# Substitutions in a minibinder against a Pseudomonas DUF1842 protein

The target was a DUF1842 domain-containing protein from Pseudomonas. Every structure and outcome described here came from prediction, not measurement.

Target sequence: MPTTQKTSHDHTSPNPHKATGFMHVEVIALSGNRILLNIHQIHRDMGGTRITGNATENGIRYTVSFTMSEEFLPAGQYDFPGDRIRDIHYMVVIPGQPEWVYPARRAHLVIYENTPAPFISGDLIFETQAVGGEEYRVEIRPFEVRGKD

Starting minibinder: MTYEEKKDIAEEVAADVLADNGVDAPFTVIPVPADDGGEPFFAVALESDDPAPDPELLDEFRRRAEEALAQ

Co-folded model of the target and the binder:
């Protein structure tokens, strides 16, 4: 019998998250090129204020993320720039390169439901600033996140 | 350290790295989630229509910011 198989904390340690859910994410370049991200991992951390979705395709990691001013931001509509959402970004990590971060220049968040279950659902649409001659429109609709980290 | 204090430090580092490398561009420093659920780190985005910034500059920022935040 092996003394330890890959059932140890080392194998699963990098993702101690408790949040689960779903995000439908489309990324649209100015060129018109449109990519659907297959989000496979969702996090709700920083005391429940930050929502993150990750996808990996061909070794390239894609992230969408935003942070609310408070965990239980009420149902409603919120704009960035503004004081209720921050740190809104799209990020691309290509092996052998530093991360490519595209912060939002402006965004619109709709929260349909945000409860202490915990459960949050909504839509987020944002347009990034230009970075390296590229800018994107990112549409996350819907997102649904159950639990938190 | 608080989030605001960490962000202030990272912004100072970004300004220094850009100046050291002769880059005169507006920038945004933003905390990004760690892939494995570890501590978030800061990234810098240069607001530019030019081709992508030198990846070595972005690596220099990351390294110096991590050093500064480790105190």

The binder laid two strands against the target. On the first, Thr28 met target Pro103 and Gln129, and Ile30 met Asp87 and His89. On the second, Ala43 and Ala45 covered target Val101 and Pro103. Binder Asp35 and Arg62 formed salt bridges with target Arg61 and Glu99, respectively. Each round was compared with the parent, the best design up to that point.

## Round 1

E47A shortened a second-strand glutamate that grazed target Arg105, Gln129 and Ala130. The variant ranked far worse and could not be placed confidently. A methyl group may have been too small to cover this patch.

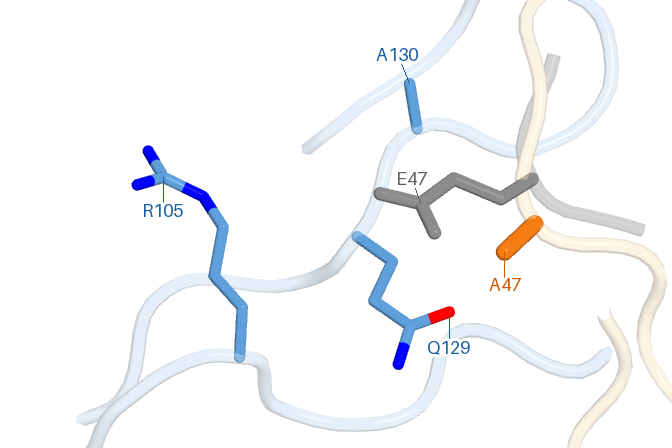
E47A beside target Arg105, Gln129 and Ala130, with the old side chain gray, the new one orange and target residues blue. In every panel, a dashed line is a polar contact in that particular model; the discussion ignores those that don't recur across predictions.

## Round 2

L46D put a charge on the same strand, where leucine had lightly touched target Gln129, Ala130 and Val131. Predicted binding was far weaker, with no reliable pose. Leucine may have supported the binder's own fold, a job poorly suited to aspartate.

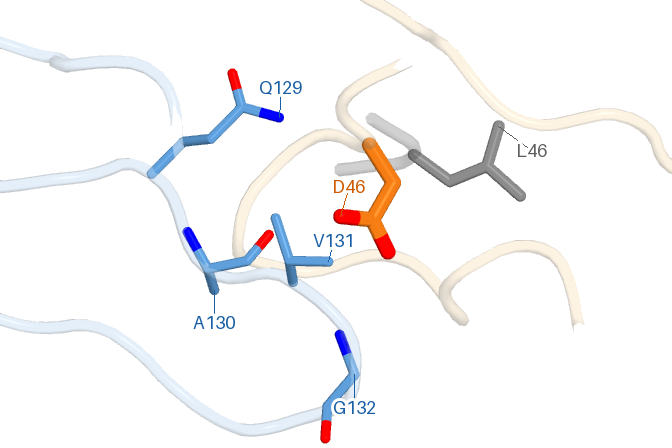
L46D, overlaid on the parent's pose, near target Gln129, Ala130 and Val131.

## Round 3

Y3F, P31A, F42Y and D59N came together. Helical Tyr3 had packed against target Arg86 and hydrogen-bonded to Asp87, which binder Pro31 also touched. Phe42 and Asp59 had skimmed target Glu99 and Pro98, respectively. The set ranked far worse and its placement was uncertain. Losing the tyrosine hydroxyl was one possible cause.

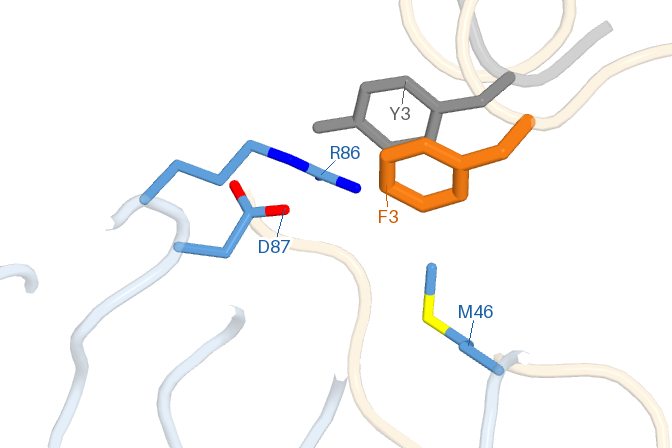
Y3F with target Met46, Arg86 and Asp87.

## Round 4

P31R, P33T, D35Q and R62H replaced two prolines resting on target Asp87 and Thr52, and the residues paired with target Arg61 and Glu99. Predicted binding fell sharply, leaving no trustworthy pose. Removing two charge pairs could have hurt, as could loosening the proline-stiffened backbone.

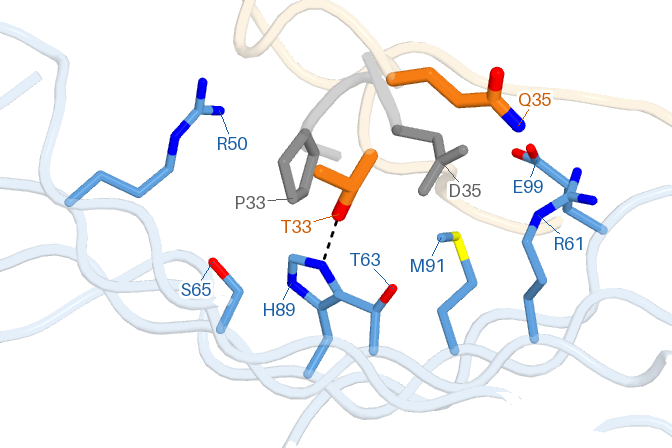
P33T and D35Q among target residues including Arg50, Arg61 and His89.

## Round 5

A43L enlarged a second-strand alanine that lay against target Glu99 and Val101. It ranked far worse, without a dependable pose. The close fit probably left no room for leucine.

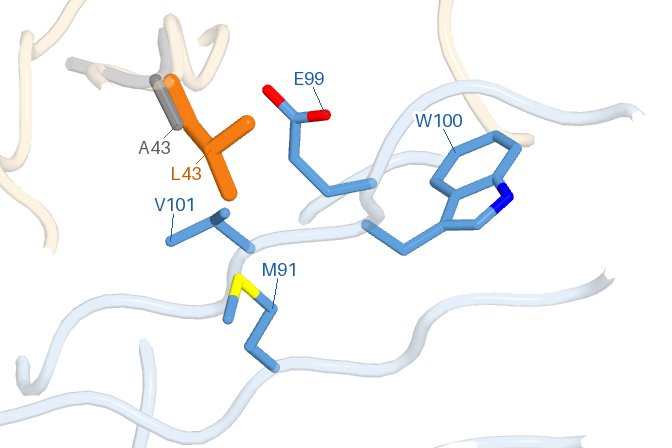
A43L, overlaid on the parent's pose, with target Met91, Glu99, Trp100 and Val101.

## Round 6

F42L removed an aromatic ring from a second-strand residue that scarcely reached target Glu99. Predicted binding was weaker and the docking uncertain. So little contact did not explain the loss, though the ring may have braced the binder internally.

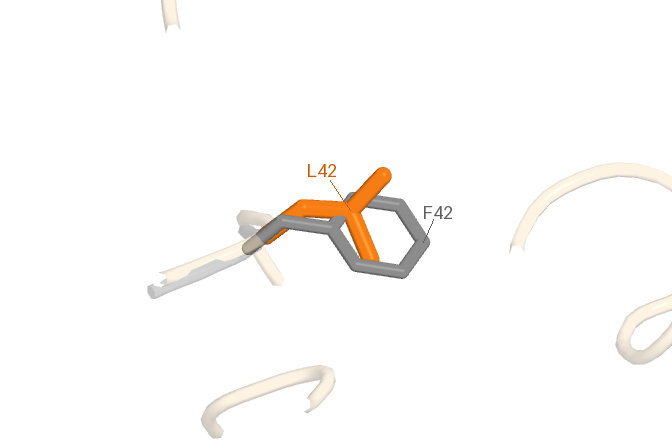
F42L, with no target residue close enough to be drawn.

## Round 7

A43F, L46I and D50E changed the alanine against target Glu99 and Val101, the leucine near target Gln129 to Val131, and an aspartate whose backbone bonded to target Gly133. The result ranked far worse, with no convincing placement. Crowding at position 43 would agree with round 5, but was not isolated here.

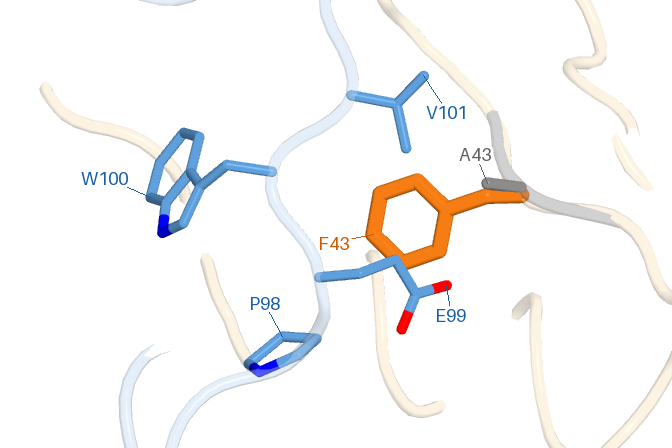
A43F, overlaid on the parent's pose, near target Glu99, Trp100 and Val101.

## Round 8

I30R, F42Y and E47M were combined. Ile30 had rested on target Asp87 and His89, while Phe42 brushed target Glu99 and Glu47 brushed the patch around target Gln129. Predicted binding was much weaker and the pose unresolved. Arginine may have fitted poorly into isoleucine's space, even beside an acid, though the other substitutions could share the blame.

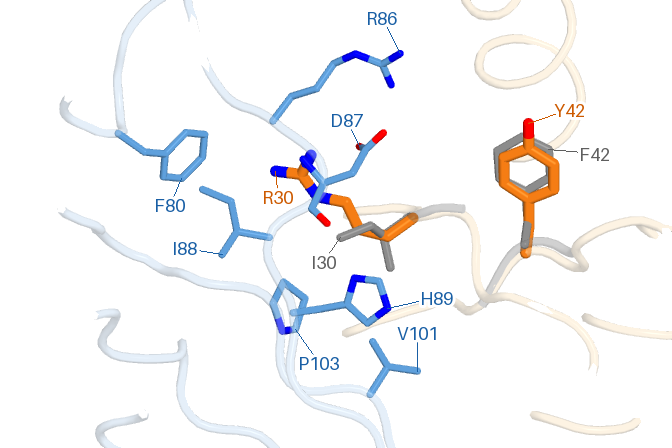
I30R and F42Y, overlaid on the parent's pose, with target residues including Asp87, His89 and Val101.

## Round 9

A45V, L58D and D59N altered the alanine over target Pro103 and two helix residues at target Pro98, which Leu58 covered and Asp59 only grazed. This variant ranked far worse and lacked a credible pose. Valine might have crowded one proline, or aspartate removed nonpolar cover from the other.

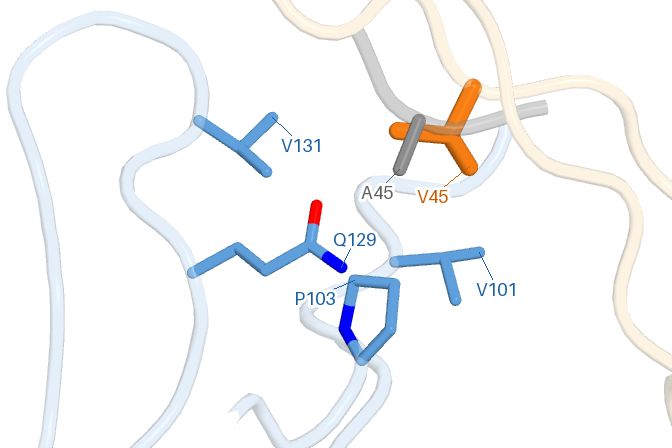
A45V with target Val101, Pro103, Gln129 and Val131.

## Round 10

L46A trimmed the leucine that lightly met target Gln129, Ala130 and Val131. Modelled binding became far weaker, and no clear pose emerged. Since alanine carries no charge, this and round 2 suggested that leucine's nonpolar bulk mattered, perhaps within the binder.

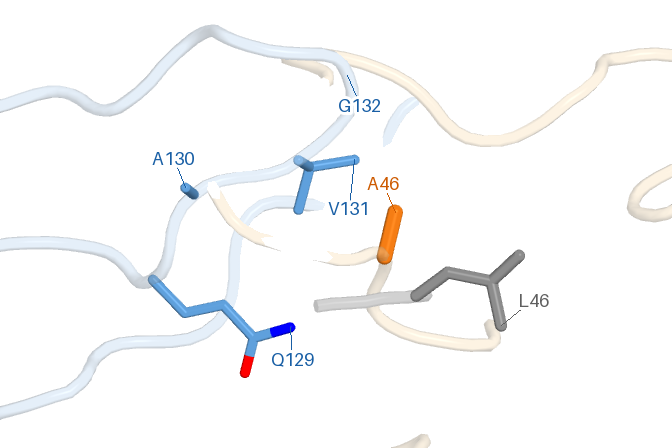
L46A, overlaid on the parent's pose, near target Gln129, Ala130 and Val131.

## Round 11

P31F, G37I and S48T replaced the proline on target Asp87, a loop glycine without steady contact, and a serine bonded through its backbone to target Ala130 and Gly133. The trio ranked worse, its position in doubt. Each could have changed backbone preferences, but their effects were inseparable.

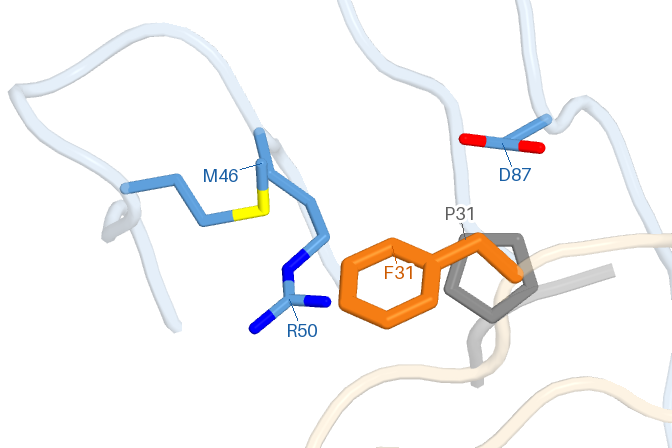
P31F with target Met46, Arg50 and Asp87.

## Round 12

E47L placed leucine where glutamate had skimmed target Arg105, Gln129 and Ala130. It ranked better and became the parent. Leu47 packed against target Gln129, while binder Tyr3 added packing with target Asp87, and binder Pro33 with target Arg50. Taken with round 1, this suggested that the site rewarded a side chain large enough to cover the glutamine and needed no charge.

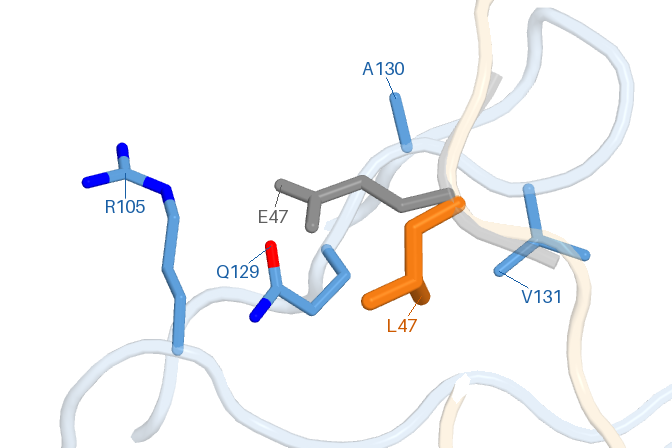
E47L beside target Arg105, Gln129, Ala130 and Val131.

## Round 13

T28I exchanged the first-strand threonine on target Pro103 for a nonpolar residue, likewise branched. Predicted binding was far weaker than for the Leu47 parent, with no secure pose. The contacts offered no clear explanation.

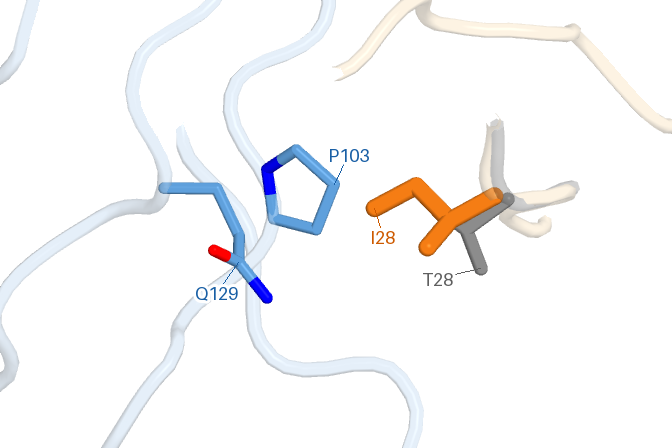
T28I, overlaid on the parent's pose, near target Pro103 and Gln129.

## Round 14

T28I returned with A34R, G37D and D59E. Thr28 had lain on target Pro103, and the other three had no steady target contact in the parent. The combination ranked far better, and all four were carried forward.

Ile28 packed against target Pro103 and Gln129, and binder Pro53 gained contact with target Trp100. Arg34, Asp37 and Glu59 made no lasting contacts. Given round 13, isoleucine's effect apparently depended on its companions, which might have shifted the binder's shape or charge balance. No single substitution could take the credit.

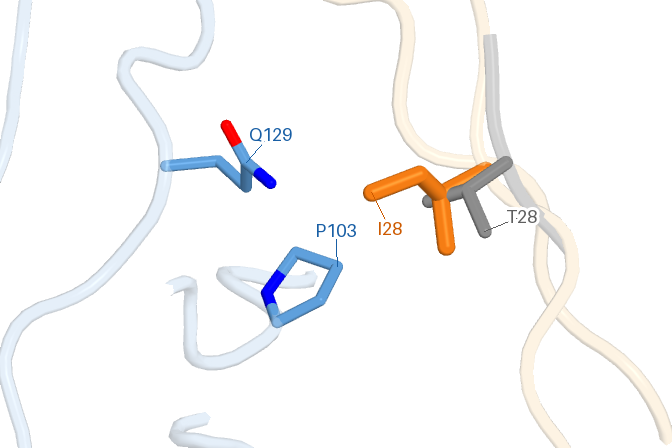
T28I with target Pro103 and Gln129.

## Round 15

F41S replaced a loop phenylalanine that just reached target Glu99. Predicted binding was about the same, so the parent stayed. Ser41 made no steady contact. Target Glu99 gained a salt bridge with binder Arg34 and lost its packing with binder Ala43, changes that may have offset each other.

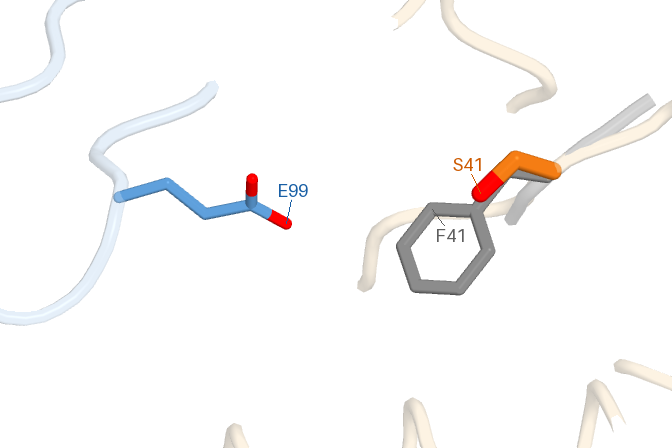
F41S near target Glu99.

## Round 16

D35A, F41D, L47F and D50V were tried together. Asp35 had paired with target Arg61 and Leu47 had covered target Gln129. Phe41 had grazed target Glu99, and Asp50 target Gly132 and Gly133. The variant ranked far worse and could not be docked reliably. The missing charge pair or an oversized ring at position 47 were plausible causes, neither tested alone.

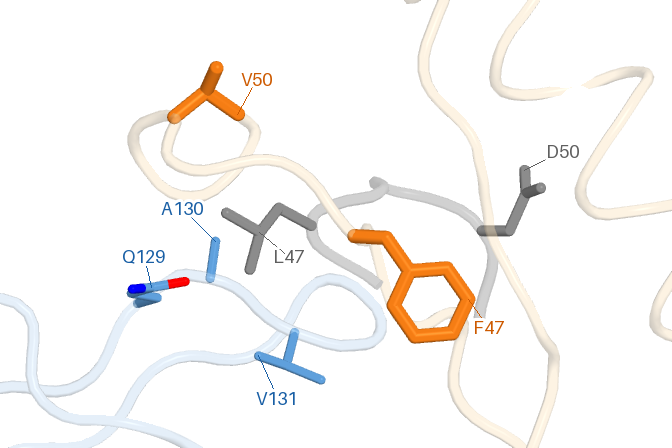
L47F and D50V with target Gln129, Ala130 and Val131.

## Round 17

P26R, F41S and D49Y changed a first-strand proline without steady contact, the phenylalanine near target Glu99, and an aspartate brushing target Gly132 and Gly133. Predicted binding was stronger, and all three were kept.

Arg26 and Ser41 made no steady contacts, and Tyr49 only skimmed target Gly132. Target Glu99 again traded binder Ala43 for Arg34, while binder Ser48 lost backbone bonds to both target glycines. Because F41S alone had been neutral, the gain probably involved P26R or D49Y, although the contacts did not show how.

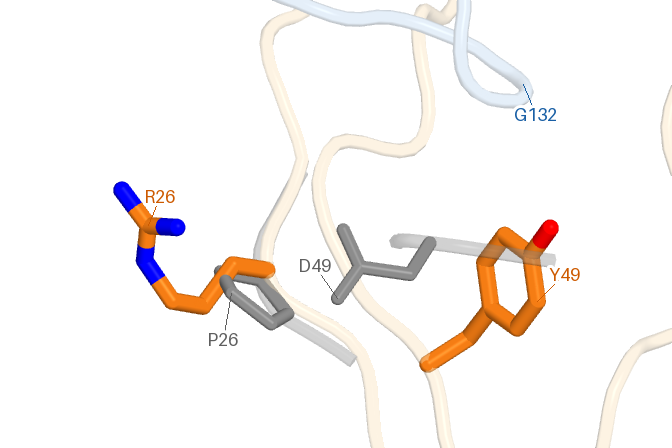
D49Y and P26R near target Gly132, with the old binder overlaid on the new pose.

## The final design

The round 17 design was the best overall, ranking far better than the start with a confidently predicted interface. It carried P26R, T28I, A34R, G37D, F41S, E47L, D49Y and D59E.

Final sequence: MTYEEKKDIAEEVAADVLADNGVDARFIVIPVPRDDDGEPSFAVALLSYDPAPDPELLEEFRRRAEEALAQ

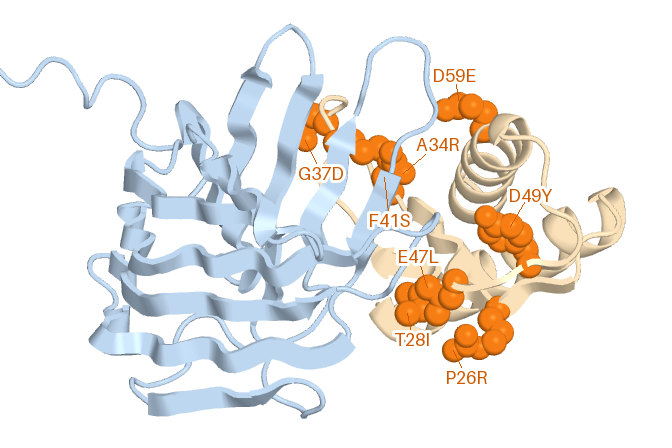
The final complex, with the target pale blue, the binder pale orange and side chains that differ from the start as orange spheres.

## What the predictions favor

The predictions favored close, mostly nonpolar packing across target His89, Met91, Val101 and Pro103, supplied by binder Ile30, Val32, Ala43 and Ala45. Small side chains suited position 43 and, on less direct evidence, position 45. Target Gln129 was best covered by leucine at binder position 47, joined by Ile28, which was favored only in combination.

Around this center, binder Tyr3 hydrogen-bonded to target Asp87, Pro31 and Pro33 packed against target Asp87 and Thr52, and Leu58 covered target Pro98. Opposite charges paired binder Asp35 with target Arg61 and binder Arg34 with target Glu99. These roles rested on modelled contacts and grouped substitutions, so their individual worth remained uncertain.

The predictions argued against enlarging binder Ala43, shrinking position 47 to alanine, or replacing binder Leu46 or Phe42, which mattered despite little target contact. Phe41, by contrast, could give way to serine without a predicted cost.